Substitutions in a minibinder against a DUF4367 protein

The target was a DUF4367 domain-containing protein from Bacillales.

Target sequence: MEMKSEKGEVLAILNINSCQEEHDLDSVIQSLEPGMGKGIYMAEEKKITQQTNYEAVKWLKGLDELKAQLPLWEPVFPGNAEIMDIHAYYGFDNLTQEEIDEMSAESEATGKNVVRDLKPNDTLIGLNMIFRKGETRFEFRIFGTTKSRVHVSDIEQHTIDNLMIRANEAVYIGDSDKQQLIWAELGPKLGKALQYEILAEHSSREYLISIAESLQG

Starting binder: GKTKLVHQEEIVIDFDSDDNQIFEYDKTGRTLEFDAKNKTLTIYDNGDGDIDDDDSENVALFIVVVYRKEIDDDGNEYLVIDLFIFRYKL

Co-folded model of the target and the binder:
Amino acid sequence: MEMKSEKGEVLAILNINSCQEEHDLDSVIQSLEPGMGKGIYMAEEKKITQQTNYEAVKWLKGLDELKAQLPLWEPVFPGNAEIMDIHAYYGFDNLTQEEIDEMSAESEATGKNVVRDLKPNDTLIGLNMIFRKGETRFEFRIFGTTKSRVHVSDIEQHTIDNLMIRANEAVYIGDSDKQQLIWAELGPKLGKALQYEILAEHSSREYLISIAESLQG
Amino acid sequence: GKTKLVHQEEIVIDFDSDDNQIFEYDKTGRTLEFDAKNKTLTIYDNGDGDIDDDDSENVALFIVVVYRKEIDDDGNEYLVIDLFIFRYKL
Repeated sequence: MEMKSEKGEVLAILNINSCQEEHDLDSVIQSLEPGMGKGIYMAEEKKITQQTNYEAVKWLKGLDELKAQLPLWEPVFPGNAEIMDIHAYYGFDNLTQEEIDEMSAESEATGKNVVRDLKPNDTLIGLNMIFRKGETRFEFRIFGTTKSRVHVSDIEQHTIDNLMIRANEAVYIGDSDKQQLIWAELGPKLGKALQYEILAEHSSREYLISIAESLQG
Repeated sequence: GKTKLVHQEEIVIDFDSDDNQIFEYDKTGRTLEFDAKNKTLTIYDNGDGDIDDDDSENVALFIVVVYRKEIDDDGNEYLVIDLFIFRYKL
């Protein structure tokens, strides 16, 4: 969902405040769970807005369920680790004009905001996997890029290290509890960028680098 | 194709200020804004071109934002942001 303001296209909004003023739109945003998308007709403003907790999530039994999508991405995966979980993330369809007209009519009849669930589509946006390697576990994430993407990390008292991963510039972010390794690669087939993240708990920079260096493509 | 870290910056925001604060976060004039009333940080894509002078329609950005709050010896709160911009050509 594209967001715009008079100051230009918005890439991200980060809410730092733990104490927020109540608002109907803000209430809907606060209630979004992963895999939810909502369209909201605002009765006072008489206009539509669409909000997502950005991905429709499907829990998969295996990567073969993505046989149509994965060949376009040509992602790399850890070769010597057991897959424990696979979550695929998909986009949402926009509200149709018919749906918007229905919501407007309902709002005018009731005087209230009208909310509808957005429908997931089959456009693969990302893949989140949990791997086990020996007695350790790590999370492996792949996101197919659009034009620009913002990753936000809230790690207190962290170490940041710039490095090279698979010939790409990368960043490591870690503290005593959580470790992240983040980079992006241009996909070999369609010129699409793939954004990779490796996340672990109670691990090390060197362990995450070793996972990244083990990826097969 | 390869990615390249083209910008890295630390931005310190006075968290207790009553005034909105606007910062440029790269050399093309892209800004971020701290809204003092709502305590929100908005990151805009409002620069006037490609960071490296290339055709911006064939370039994608991957922006990593790491933030934390810090309190100085006098008890003032600050929002400290480490921002990394990676660029790649499509």

All structures and binding outcomes here were computed, and none was checked by experiment.

1. T42D and V64E were made in the starting binder, the initial reference. Thr42 had rested on target Val10 and Ile13, and Val64 on target His151 and Ile182. The modelled interaction got much weaker, with no reliable binding mode. Placing carboxylates against largely nonpolar patches was probably costly.

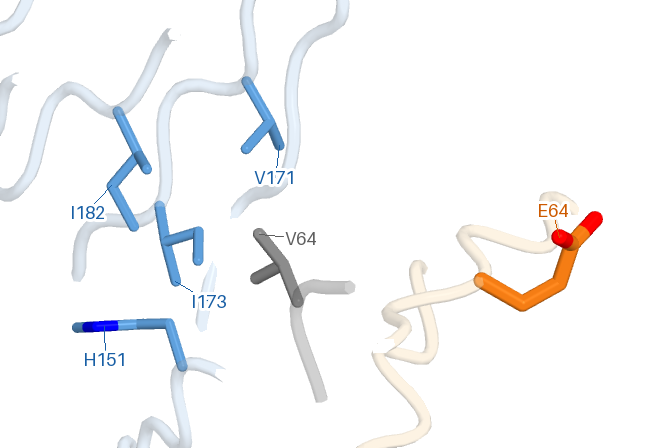
V64E near target His151 and Ile182, with the old side chain gray, the new one orange and target residues blue. Only one of the repeated predictions is pictured each time, with dashes for its possible hydrogen bonds; only those that persist from model to model count as bonds in the text.

2. Q21V changed a residue with no consistent target contact, while F84Q replaced a ring lying on target Ile160 and Val171. The pair was predicted to destabilize the complex severely. No dependable pose emerged, but an amide would likely cover those aliphatic side chains poorly.

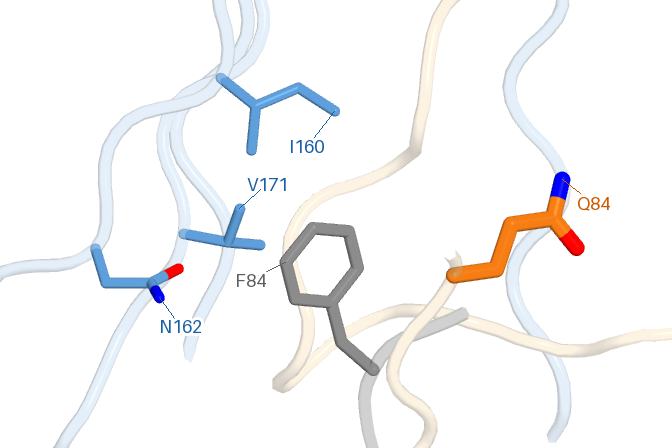
F84Q beside target Ile160, Asn162 and Val171.

3. This design combined V59E and L90Q. Binder Val59 had no regular partner, and Leu90 only grazed target Leu186, Gly191 and Ala193. The modelled interaction weakened and the pose became uncertain, which such sparse contacts did not explain.

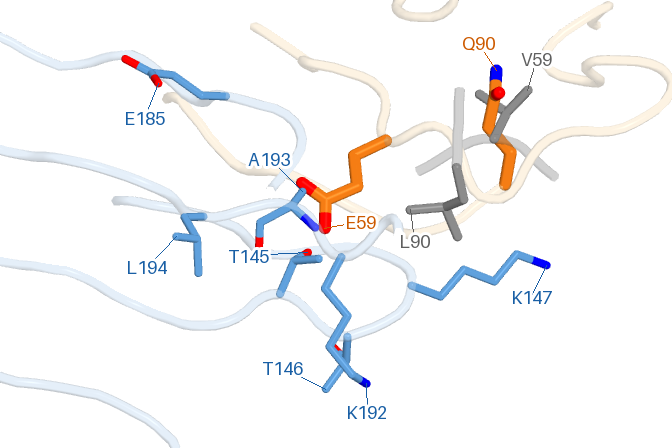
L90Q and V59E with target Thr146, Lys147, Lys192 and Ala193.

4. K4R altered a lysine that brushed target Glu169, and V59A shortened the same unengaged valine. A less stable complex was predicted, without a clear placement. The contacts again offered no explanation, though Val59 may have supported the binder's own strand.

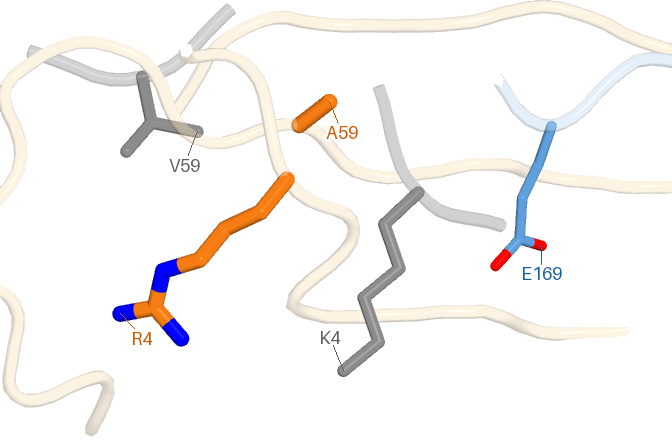
K4R and V59A with target Glu169.

5. L41R came with F62M. Leu41 had paired backbones with target Leu14 and leaned against it, while Phe62 sat among target His151, Ile182, Trp183, Ala184 and Gln195. The modelled interaction became far weaker, leaving no trustworthy pose. Either the charge beside Leu14 or the missing ring could have been responsible.

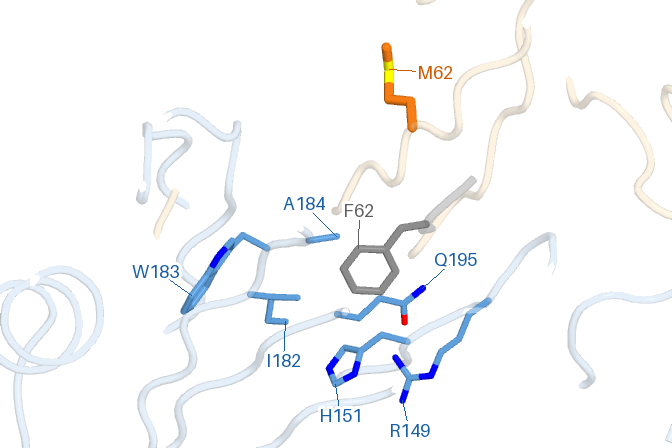
F62M among target His151, Ile182, Trp183, Ala184 and Gln195.

6. L5A trimmed a residue touching target Glu169, and Y88F removed the hydroxyl from a ring on target Ala193. Together they were predicted to destabilize the complex greatly. With no reliable structure, lost leucine packing was only one possible cause.

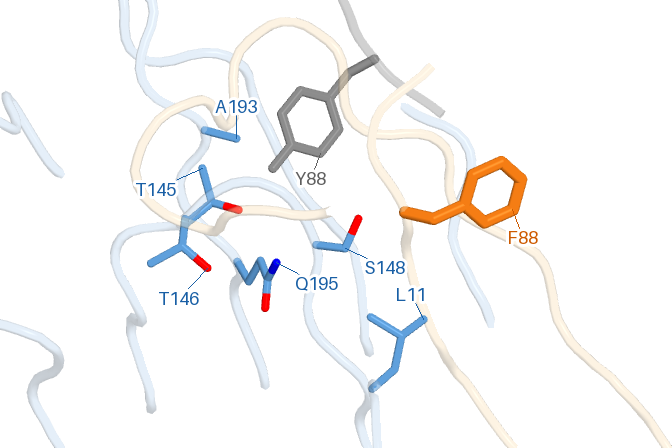
Y88F near target Thr145, Ala193 and Gln195.

7. R30L and A60I were next tried on the starting binder. Arg30 had no lasting target contact, and Ala60 touched target Lys147. The modelled interaction got stronger, making this design the reference. Ile60 lay against target Thr146, Leu30 grazed target Leu11, and binder Asp45 no longer sat close to the like charge of target Glu9. Added nonpolar surface or reduced repulsion may have helped, but neither substitution was tested alone.

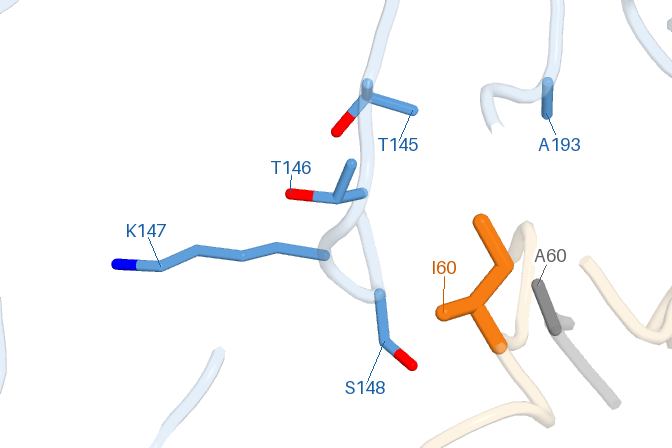
A60I beside target Thr146 and Lys147.

8. F62S, V65N and R68Y all fell in the binder's fifth strand. Phe62 had contacted target His151, Ile182 and Gln195, Val65 had paired backbones with target His151 and Ser153, and Arg68 had touched target His158. Predicted stability fell sharply, and the binder could not be placed with confidence. Serine probably gave up the ring's packing, and asparagine generally suits strands less well than valine.

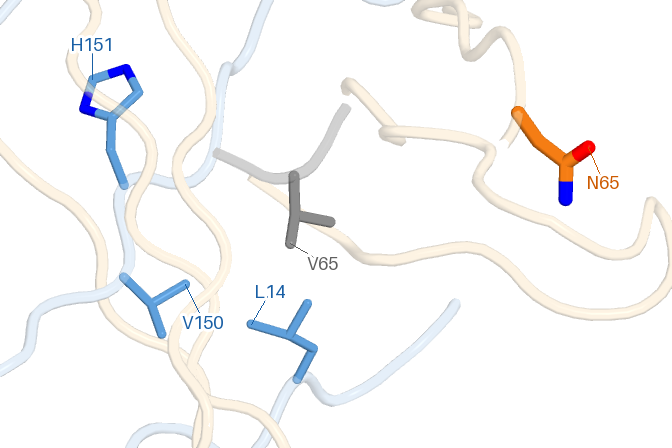
V65N near target Leu14, Val150 and His151.

9. This design carried F15L, K39Q and Y67K. Phe15 had touched target Ile16, Lys39 had bonded to that residue's backbone, and Tyr67 had covered target Leu14, Ile16 and Val152. The set was predicted to stabilize the complex and joined the reference. Leu15 and Gln39 kept their predecessors' contacts, and Lys67 still reached target Leu14 and Val152. Binder Gln39 and Lys69 both gained hydrogen bonds to target Asn17, a plausible source of the improvement.

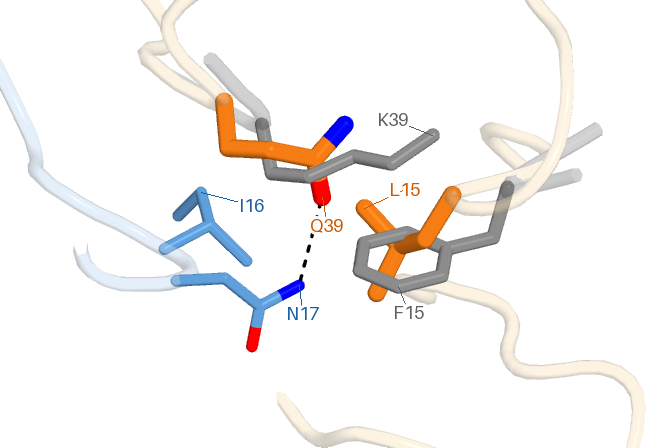
K39Q and F15L with target Ile16 and Asn17.

10. T42A and Y88I replaced a threonine on target Val10 and a tyrosine on target Ala184 and Ala193. The modelled interaction strengthened, and both were carried forward. Ile88 retained the alanine contacts, Ala42 skimmed target Ala12 and Ile13, and binder Thr40 settled against Ile13. Strand-favoring isoleucine may have fitted the alanine patch better, although its share of the gain was not isolated.

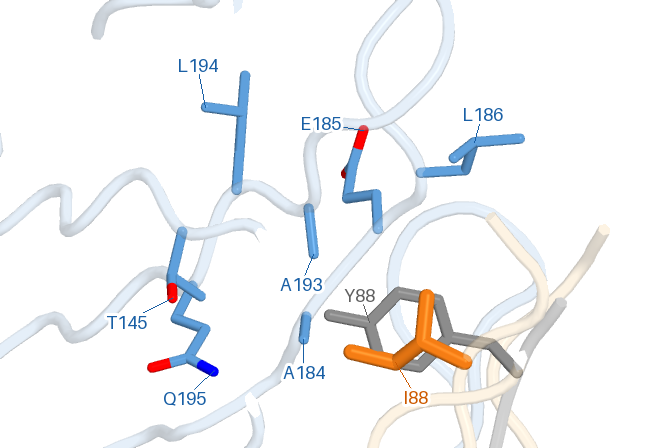
Y88I beside target Ala184 and Ala193.

11. I60V shortened a side chain on target Thr146 and Lys147, while F86P removed a ring spanning target Glu169, Ala170 and Val171. The computed complex was far less stable than the reference. In a shifted pose, Val60 made backbone bonds to target Lys147 and Arg149, but Pro86 had no steady partner and binder Thr3 lost its bonds to target Asn168 and Glu169. Proline, lacking an amide hydrogen, probably disturbed the sixth strand as well as removing packing.

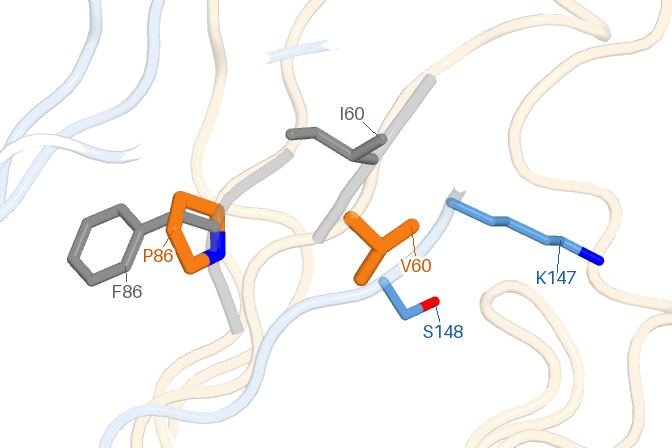
I60V and F86P with target Lys147 and Ser148, the old binder overlaid on the new pose.

12. Q8Y was paired with D45Q. Gln8 had hydrogen-bonded to target Asn162, and Asp45 had paired backbones with target Glu9 while touching target Leu11. The modelled interaction weakened greatly, and the pose was unresolved. Tyrosine may have been unable to reproduce the glutamine's bond, though D45Q could also have contributed.

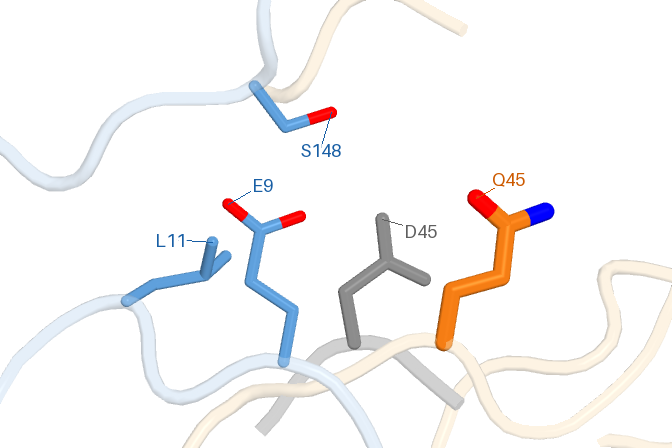
D45Q near target Glu9, Leu11 and Ser148.

13. L15Y, F34K and F84S came together. Leu15 and, marginally, Phe34 had touched target Ile16, while Phe84 lay on target Ile160 and Val171. Heavy destabilization was predicted, with no credible placement. As in design 2, a polar residue at binder position 84 likely sacrificed hydrophobic contact, and Lys34 may have unsettled the binder's fold.

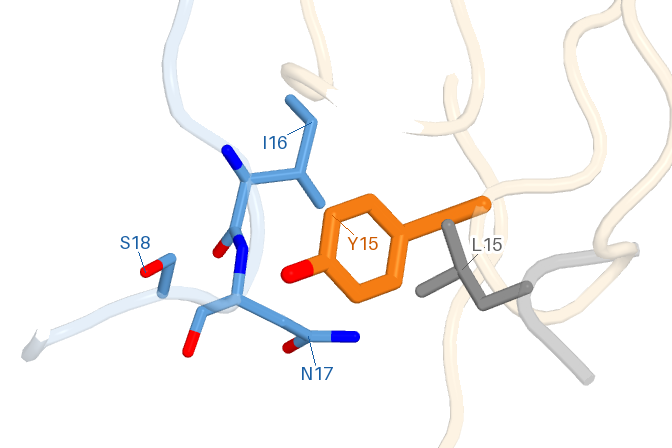
L15Y beside target Ile16, Asn17 and Ser18.

14. K4R returned alongside I63Y. Lys4 had lightly touched target Glu169, whereas Ile63 sat on target Val150 and bonded to the backbones of target Arg149 and His151. The modelled interaction was much weaker and its geometry doubtful. A ring was perhaps too bulky where the strands met.

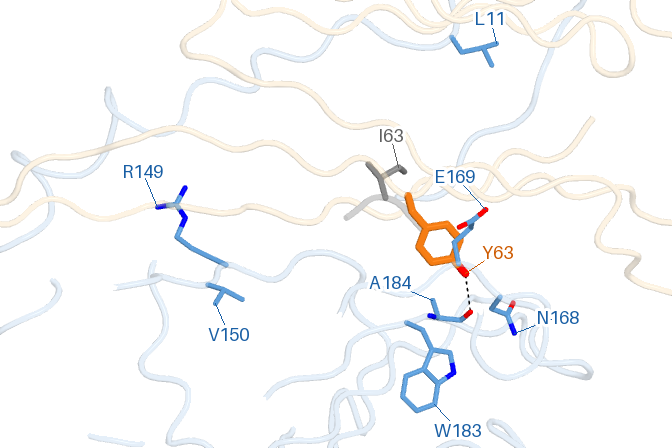
I63Y with target Arg149, Val150, Glu169 and Trp183.

15. Q39N shortened the glutamine bonded to target Asn17, and I63F replaced the isoleucine on target Val150. These substitutions were predicted to destabilize the complex strongly. The binder took a different pose, with Phe63 against target Glu169, Val171 and Trp183. Asn39 kept the backbone bond to target Ile16 but lost Asn17. Shorter reach and aromatic crowding were both plausible causes.

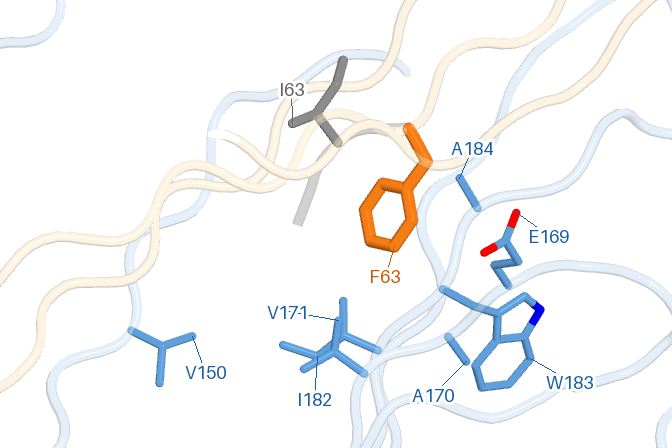
I63F among target Val150, Glu169, Val171 and Trp183.

16. T3Y, I63W and V66T were combined. Thr3 had hydrogen-bonded to target Asn168, Glu169 and Ala184, Ile63 had rested on target Val150, and Val66 had met target Ser153, His158 and Ile173. The modelled interaction got far weaker, without a convincing pose. This again suggested crowding at binder position 63, though every aromatic tried there came with other substitutions.

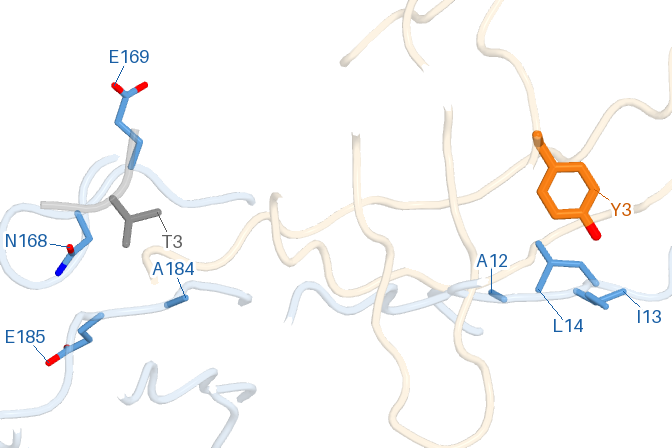
T3Y near target Asn168, Glu169 and Ala184.

Design 10 was the best overall, with a much stronger predicted interaction than the start and a confidently modelled interface. It carried F15L, R30L, K39Q, T42A, A60I, Y67K and Y88I.

Final binder: GKTKLVHQEEIVIDLDSDDNQIFEYDKTGLTLEFDAKNQTLAIYDNGDGDIDDDDSENVILFIVVVKRKEIDDDGNEYLVIDLFIFRIKL

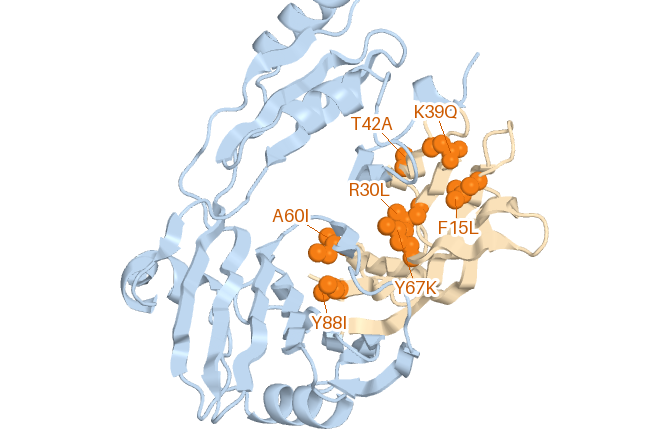
The final complex, with the target pale blue, the binder pale orange and side chains differing from the start as orange spheres.

The predictions favored a binder whose fourth and fifth strands paired backbones with target Glu9 to Ile16 and Arg149 to Ser153. Hydrophobic binder residues backed that pairing: rings at 62, 84 and 86, and aliphatic side chains at 15, 41, 60, 63, 64 and 88. At the edges, the models favored polar partners, with binder Thr3 at target Asn168, Gln8 at target Asn162, and Gln39 and Lys69 at target Asn17.

Designs fared poorly with charges at binder positions 41 or 64, polar residues at 62 or 84, aromatics at 63, or proline at 86. Because substitutions always came in groups, each of these preferences remained an inference.